# What makes a minibinder sit well on a YppE family protein

The surface in question is a mostly helical patch with loops along its edge. Greasy and aromatic side chains sit in the middle of it, with acidic and basic residues scattered around them. The target is a YppE family protein from Bacillaceae (possibly one domain of it), and the binder is an 87-residue helical minibinder. Nothing here was measured: the structures are models, and the binding effects are predictions from scoring those modelled interfaces.

Target sequence: MKIEELIIGTEKMKDYLTKTDEIYESVRETKEEADFYSTIKPFVDEIHEYSEQWCEQASNWVKENKPRNIYPQQLDAAKENLREICVQAFFPKTSYSRFKHNVHSINYTLEKLLTEIRKKEK

Starting binder sequence: MKKFKDLKKQLKRIFKNILKALPEDDDEFKKALKKVFKTFKKEGDKDNPDIKKAIKKLKKLAKKVKDPLVQVLLKLLIDILQEFLSD

Predicted structure:
């Protein structure tokens, strides 16, 4: 597995997180119901499938390289959290502070992984 | 009850999306899910034992689901119903 592919993949996870957060803010403001077949399902299915692939690749890298500051369990938690909030974003019943905490938590894990990967590139 | 009407609207929306996400030939699961929603739709009483039975059945159904989108939608539905009952 190439380190460049993992960097690109982790940046893609961050992009999904940003898009999820944007959906949440938009739905809270407009209260507009998204269409299941054209909007919800393709967005969620893409994230659910990609996050599984990413988590496997990222976990394997962490197990092989054993960086001090990140563990496979944290990567799994970030994956599971994103898989939940990318759905919740369309149904803003979740409190604003809880949703934003989840966004920040996922971003923190993704940024920590990028930091550790970039250390190994040196 | 203003809060209950808003809650019913949100539950109906989530329920419809679960039905759309399920395979078309999963009639027994869909029938069970529709029965649960019908029970809740009739009733605003927090102490109604039929609503508590409905949540218990939803939790059992959620354990059988393999589709991750359906899993998350069912979890959201259950969480909303439980919050309604707990005040």
């Amino acid at each position: 597995m190439k380190i460049e592919e993992l960097i690109i993949g982790t940046e893609k996870m961050k992009d999904y997180l940003t898009k999820t957060d944007e959906i949440y803010e938009s739905v809270r403001e407009t209260k507009e119901e998204a269409d299941f077949y054209s909007t919800i399902k393709p967005f969620v299915d893409e994230i659910h499938e990609y996050s599984e692939q990413w988590c496997e690749q990222a976990s394997n890298w962490v197990k092989e390289n054993k960086p001090r500051n990140i563990y496979p369990q944290q990567l799994d938690a970030a994956k599971e959290n994103l898989r939940e909030i990318c759905v919740q974003a369309f149904f803003p019943k979740t409190s604003y502070s809880r949703f934003k905490h989840n966004v920040h938590s996922i971003n923190y894990t993704l940024e920590k992984l990028l930091t550790e990967i970039r250390k190994k590139e040196k | 009850m203003k809060k209950f009407k808003d809650l019913k609207k949100q539950l109906k929306r989530i329920f419809k999306n679960i039905l759309k996400a399920l395979p078309e030939d999963d009639d027994e699961f869909k029938k069970a899910l529709k029965k649960v929603f019908k029970t809740f739709k009739k009733e605003g009483d927090k102490d109604n034992p039929d609503i508590k039975k409905a949540i218990k059945k939803l939790k059992k159904l959620a354990k059988k689901v393999k589709d991750p989108l359906v899993q998350v939608l069912l979890k959201l539905l259950i969480d909303i119903l439980q919050e309604f009952l707990s005040d």

In the starting model, helices 1 and 4 of the binder did the touching. From helix 1, Arg13, Ile14, Asn17, Lys20 and Ala21 covered the target's Glu33, Phe36, Tyr37 and Phe91. From helix 4, Leu69, Val72, Leu73, Lys75 and Leu76 covered the target's Lys41, Val44, Glu84, Val87 and Phe91, among others. Each design below changed the template, meaning the best design so far.

## Helix 1 against Glu33 and Phe36

The first design carried the swaps R13E, A21T and V72Q. It was predicted to bind much worse, so the template stayed as it was. Arg13 had paired its positive charge with the target's Glu33; Glu13 put a negative charge beside that same residue, and the likely repulsion is the clearest suspect. Thr21 still touched the target's Phe36, while Gln72 kept Val87 but lost Glu84.

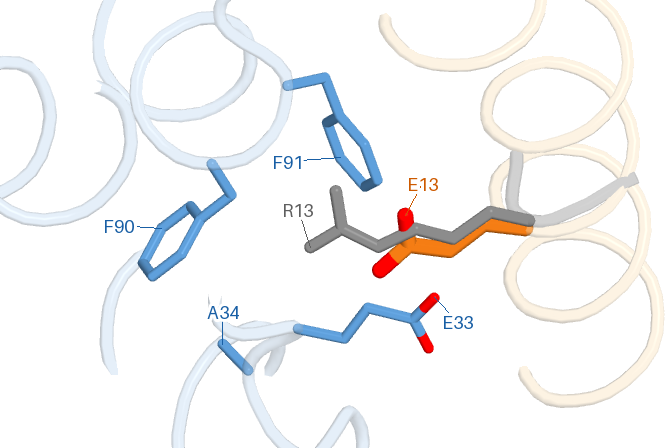
Close-up of R13E, with the old side chain in gray, the new one in orange and the target's Glu33, Ala34, Phe90 and Phe91 in blue. In every panel, a dashed line is a polar contact in that particular model; the text counts only contacts that most of the models share.

Next came R13I with N17L, again on the starting binder. This design was also predicted to bind much worse, and the template was kept. Arg13 had contacted the target's Glu33 and Phe91, and Asn17 its Phe36 and Phe91. With both swaps in, the model no longer settled on a trustworthy pose, so there are no new contacts to explain the drop.

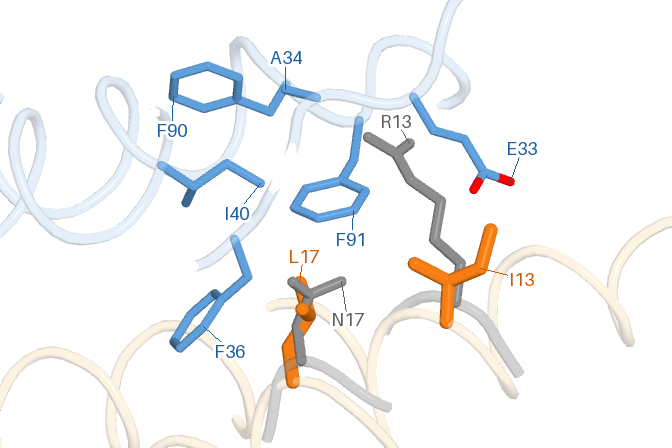
Close-up of R13I and N17L, with the target's Glu33, Ala34, Phe36, Ile40, Phe90 and Phe91.

A third design combined Q10S, N17F, K46P and P68L. It was predicted to bind about as well as the template, which was not replaced. Phe17 kept the contacts of Asn17 with the target's Phe36 and Phe91 and added Ile40, while the small Ser10 all but lost Lys93. Those two effects may have offset each other. Leu68 still rested on the target's His48, and position 46, in a loop, had no steady contact either way.

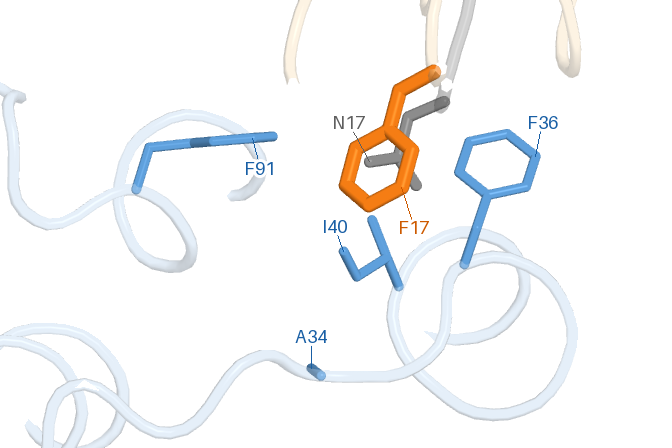
Close-up of N17F, with the target's Ala34, Phe36, Ile40 and Phe91.

## Helix 4 against Val87 and Phe91

The swaps L7E, K20W and L73D went in together, and the result was predicted to bind much worse. The template did not change. Leu73 had packed against the target's Val87 and Phe91, and Lys20 against its Phe36 and Tyr37; Leu7 had no steady contact. No reliable pose came out, but a charged Asp73 facing two greasy residues is a plausible problem.

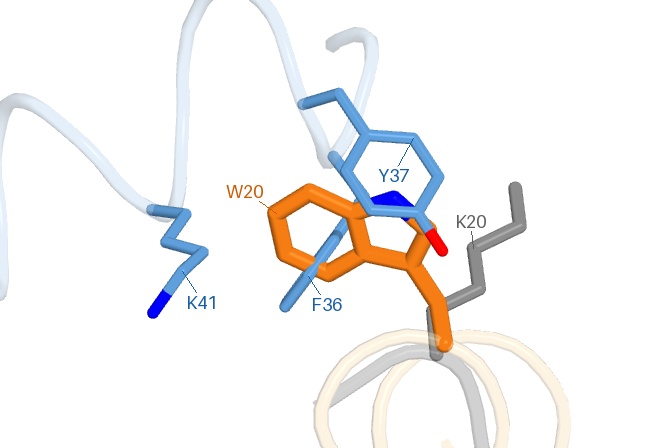
Close-up of K20W, the variant laid onto the earlier design's pose, with the target's Phe36, Tyr37 and Lys41.

Another design took L73F, L76A and I80M, all on helix 4. It too was predicted to bind much worse, leaving the template in place. The original side chains had covered the target's Val87 and Phe91 (Leu73), Phe91 (Leu76) and Lys93 (Ile80). The model lost confidence in how the binder sat, so the contacts can't say which swap mattered.

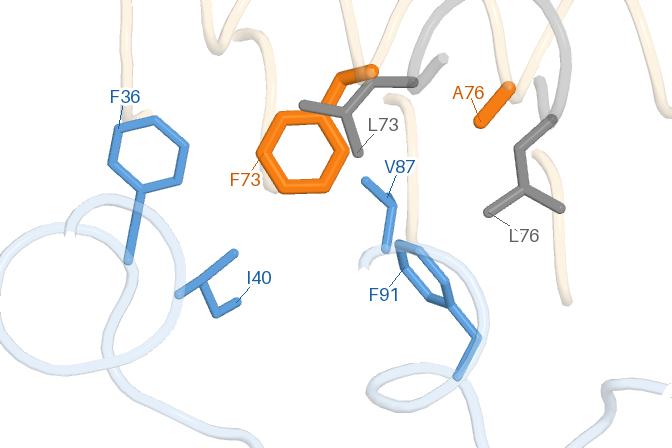
Close-up of L73F and L76A, with the target's Phe36, Ile40, Val87 and Phe91.

With Q10R, L69E and I80L, the design was predicted to bind much worse, and the template held. Leu69 had nestled among the target's Phe36, Lys41, Val44 and Val87. The binder now sat differently: Glu69 touched Phe91 and formed a salt bridge with Lys93, Arg10 only grazed Arg83, and Leu80 lost its steady contact. Putting a charge into a largely greasy pocket probably cost more than the new salt bridge returned.

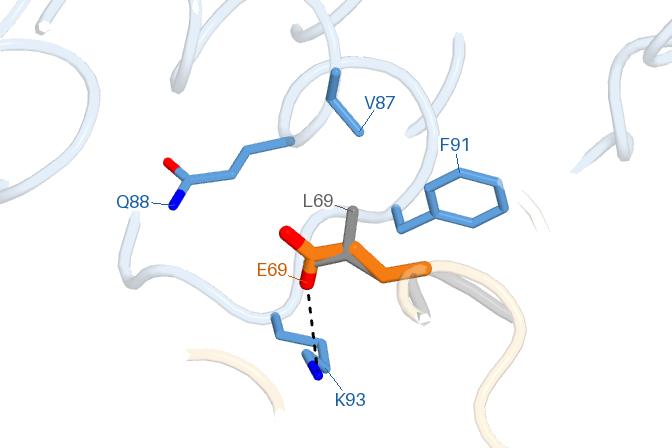
Close-up of L69E, the old binder laid onto the new pose, with the target's Val87, Gln88, Phe91 and Lys93.

## Positions 13 and 21, then 69 to 75

R13G and A21S made up the next design, which was predicted to bind much worse than the unchanged template. Glycine has no side chain, so Gly13 could only brush the target's Glu33 and Phe91, where Arg13 had packed on both. Ser21 likewise had a weaker hold on Phe36 than Ala21. Lost bulk at position 13 is a reasonable inference, though the two swaps were not separated.

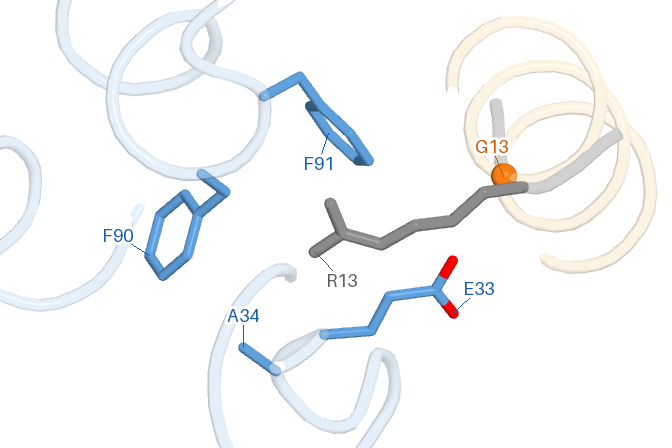
Close-up of R13G, with the target's Glu33, Ala34, Phe90 and Phe91.

The swaps L69I, V72W and K75H followed. Together they were predicted to make binding much worse, and the template stayed. Val72 had fitted against the target's Glu84 and Val87, beside Lys75 on Glu84 and Leu69 in its pocket. No dependable pose emerged, and Trp72 may simply have been too large for the space Val72 had filled.

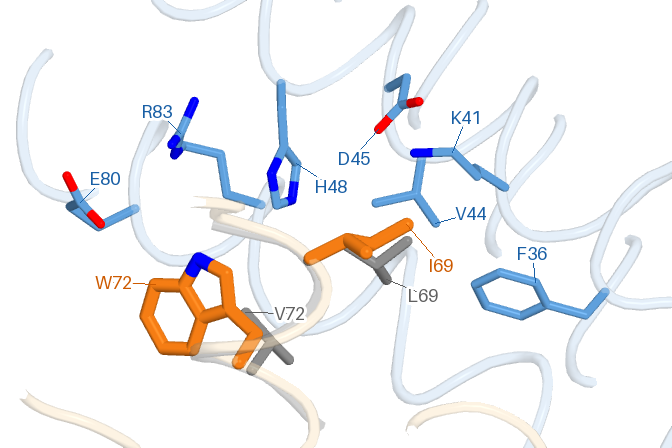
Close-up of L69I and V72W, with the target's Phe36, Lys41, Val44, Asp45, His48, Glu80 and Arg83.

Then came R13L, N17T, K20P and L76I in one design, predicted to bind much worse; the template was retained. Leu13 and Thr17 touched the same target residues as before, although the salt bridge from position 13 to Glu33 was gone. Ile76 moved from the target's Phe91 to Val87 and Gln88, and Pro20 kept Tyr37 but not Phe36. Proline fits poorly inside a helix, so K20P is a fair suspect, not a proven one.

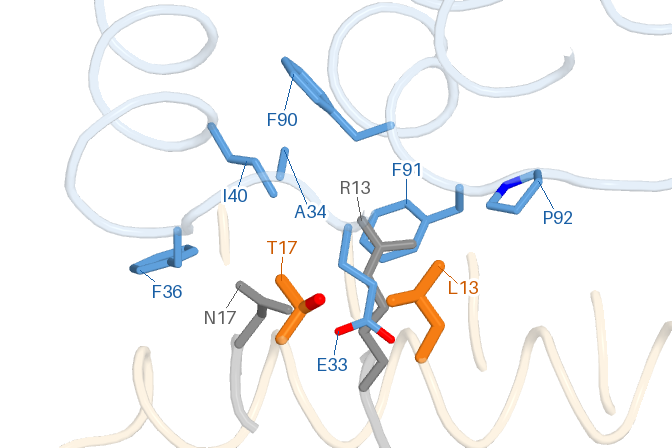
Close-up of R13L and N17T, with the target's Glu33, Ala34, Phe36, Ile40, Phe90, Phe91 and Pro92.

## Position 72 beside Arg83 and Glu84

V72N and E83N were the next pair, and this design was predicted to bind better, so it became the new template. Asn72 stayed packed on the target's Glu84 and Val87, as Val72 had been, and its side chain added a hydrogen bond to the backbone of Arg83. That polar contact probably helped. Asn83 barely reached the target's Arg98, and its share of the gain is unknown.

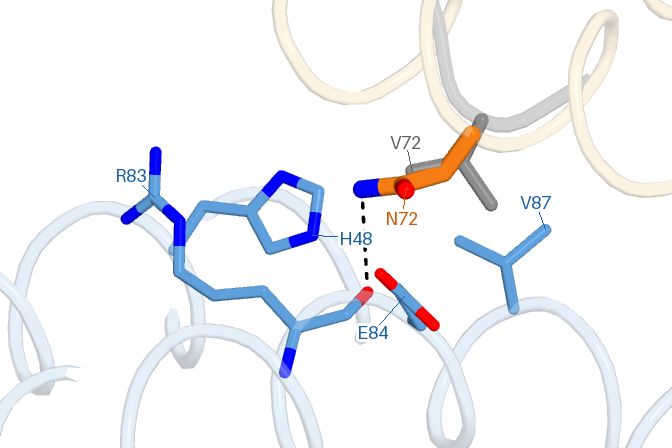
Close-up of V72N, with the target's His48, Arg83, Glu84 and Val87.

On that template, D6Q, N17H and D79P were combined. The design was predicted to bind much worse and was not carried forward. Asn17 had packed on the target's Phe36 and Phe91, while Asp6 and Asp79 had only grazed Lys93 and Gln88. The model found no convincing pose. D79P placed a proline in helix 4, which may have disturbed the helix.

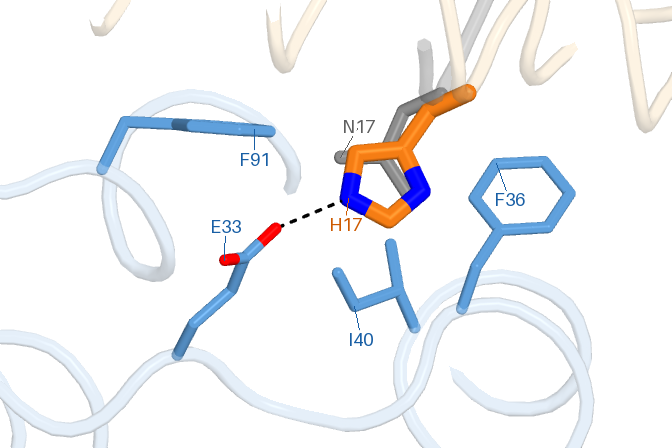
Close-up of N17H, with the target's Glu33, Phe36, Ile40 and Phe91.

K9W and R13H came next, predicted to bind worse, though not by as much as many of the failures above. The template remained. His13 still lay on the target's Glu33 and Phe91 but lost the salt bridge to Glu33, which the binder's Lys16 picked up instead. Trp9 gained a contact with Lys93. These contacts don't clearly account for the loss.

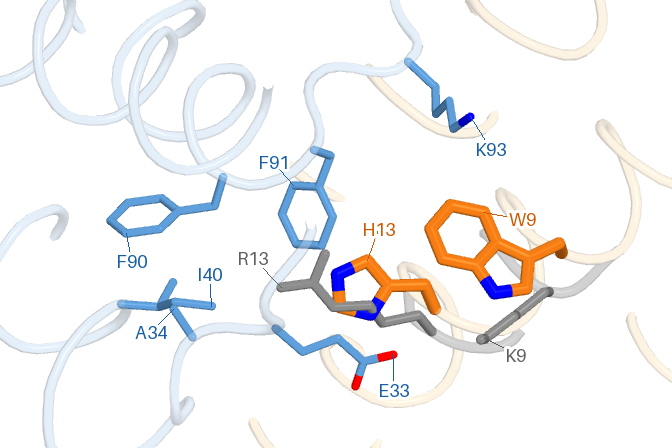
Close-up of R13H and K9W, with the target's Glu33, Ala34, Ile40, Phe90, Phe91 and Lys93.

One design held I14V, L69I and N72F. It was predicted to bind much worse, and the template was unchanged. Ile14 had packed on the target's Phe91, Leu69 on Phe36, Lys41 and Val44, and Asn72 had hydrogen-bonded to the backbone of Arg83. No trustworthy pose was left. Phe72 is bulkier than Asn72 and its side chain cannot form that hydrogen bond, which may be part of the trouble.

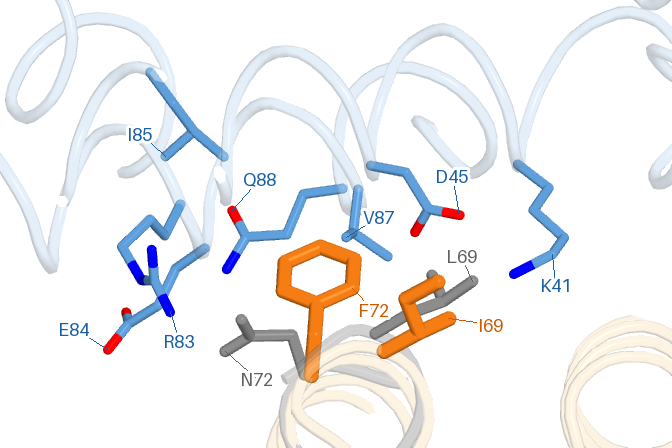
Close-up of N72F and L69I, the variant laid onto the earlier design's pose, with the target's Lys41, Asp45, Arg83, Glu84, Ile85, Val87 and Gln88.

## Position 76 between Gln88 and Phe91

P68L, L76T and Q82E were introduced together, and the design was predicted to bind better, giving a new template. Leu68 still covered the target's His48, and Thr76 still touched Gln88 and Phe91; position 82 had no steady contact. Elsewhere, the binder's Lys9 replaced Arg13 as the salt-bridge partner of Glu33, Leu7 gained Lys93 and Gln10 gained Phe91. A smaller, partly polar Thr76 may suit its mixed surroundings, but no swap was isolated.

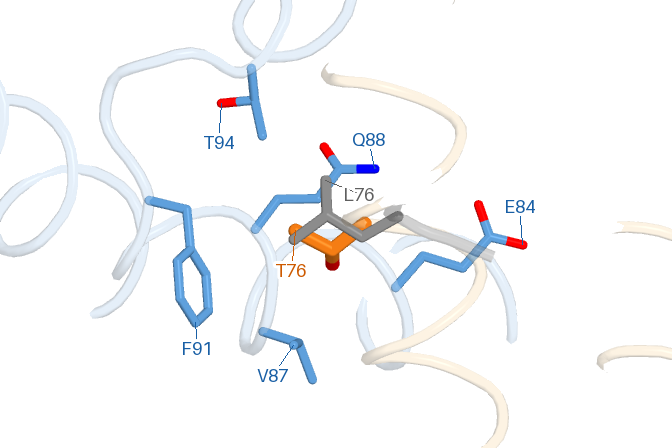
Close-up of L76T, with the target's Glu84, Val87, Gln88, Phe91 and Thr94.

## Helix 1 against Ile40 and Phe91

The next set was I14V, N17F and F40M. This design was predicted to bind better and became the template. Asn17 had packed only on the target's Phe36; Phe17 covered Phe36, Ile40 and Phe91, and that larger greasy contact is the likeliest help. Val14 kept Phe91, and position 40 had no steady contact. Asn72 lost its hydrogen bonds to His48 and the Arg83 backbone, so the gain came despite some cost.

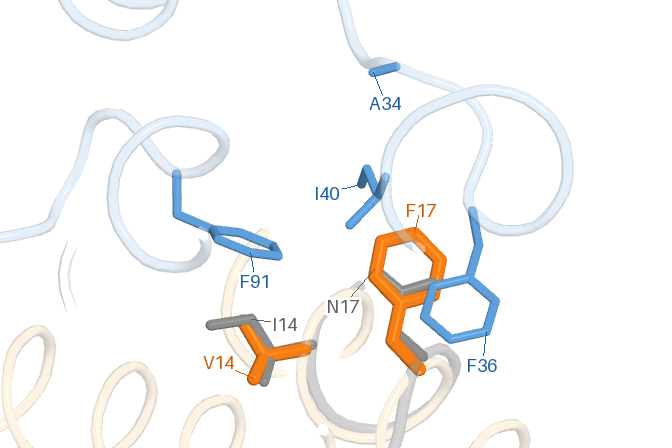
Close-up of N17F and I14V, with the target's Ala34, Phe36, Ile40 and Phe91.

L7I, R13L, V70A and S86E were then added. The design was predicted to bind better, and the template moved on to it. Leu13 kept the contacts with the target's Glu33 and Phe91 but gave up Arg13's hydrogen bonds to the backbone of Ala34 and Phe90. Ile7 still packed on Lys93, and position 70 had no steady contact. Glu86 formed a new salt bridge with Arg98, a pairing of opposite charges that plausibly contributed.

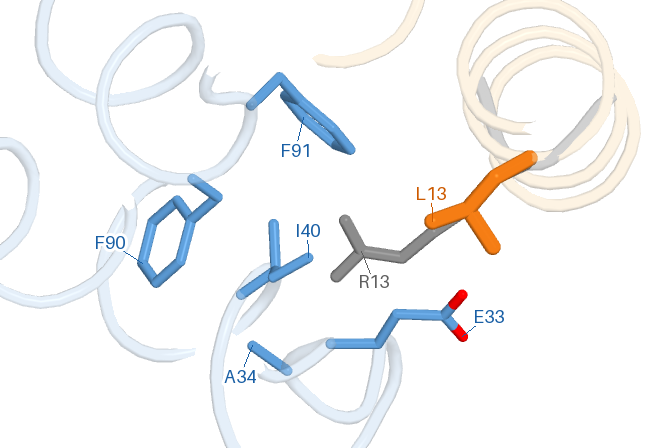
Close-up of R13L, with the target's Glu33, Ala34, Ile40, Phe90 and Phe91.

## Positions facing away from the target

L11V and N48D formed the next design, predicted to bind about the same as the template, which was kept. Neither position had a steady contact with the target before or after, which fits the lack of change.

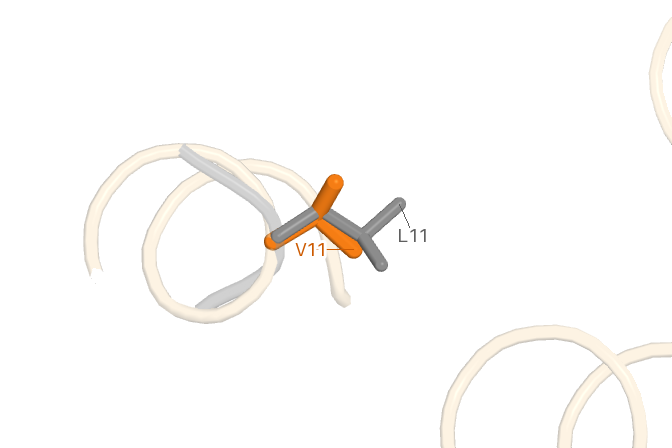
Close-up of L11V, where no target residue is close enough to be drawn.

That was the last design, so the best overall was the one that brought in L7I, R13L, V70A and S86E on top of the earlier accepted swaps. It was predicted to bind much better than the starting binder.

Final binder sequence: MKKFKDIKKQLKLVFKFILKALPEDDDEFKKALKKVFKTMKKEGDKDNPDIKKAIKKLKKLAKKVKDLLAQNLLKTLIDILENFLED

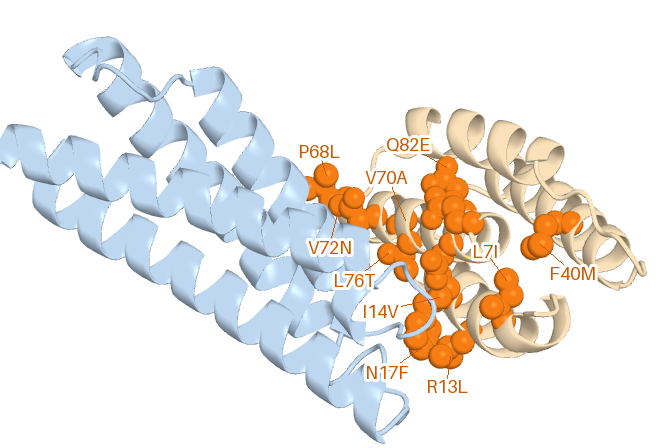
The whole final complex, with the target in pale blue, the binder in pale orange and the side chains that differ from the start as orange spheres.

## What this target wants from a binder

The predictions favor a greasy core with polar contacts around it. On helix 1, Phe17 against the target's Phe36, Ile40 and Phe91 looks best supported: it appeared once in a neutral design and once in a better one, while Leu, Thr and His there all came in much worse designs. Val14 seems acceptable against Phe91. Position 13 depends on context, since Leu appeared in both a much worse design and a better one, but Glu beside Glu33 and a bare Gly both look unwise.

On helix 4, the predictions favor keeping Leu69 and Leu73; every design that replaced either one fared much worse, always alongside other swaps. Position 72 appears to want a compact side chain that can hydrogen-bond, as Asn does, and not Trp or Phe. Thr76 was accepted between Gln88 and Phe91, whereas Ala and Ile came in failing combinations.

Around the edge, charges should oppose the target's own. In the final model, Lys75 pairs with Glu84, while Asp79 and Glu86 pair with Arg98. Asn83 reaches the backbone of Lys93 and Thr94 through its side chain. Prolines inside the contacting helices are best avoided, as both designs that placed one there did much worse, though neither tested it alone.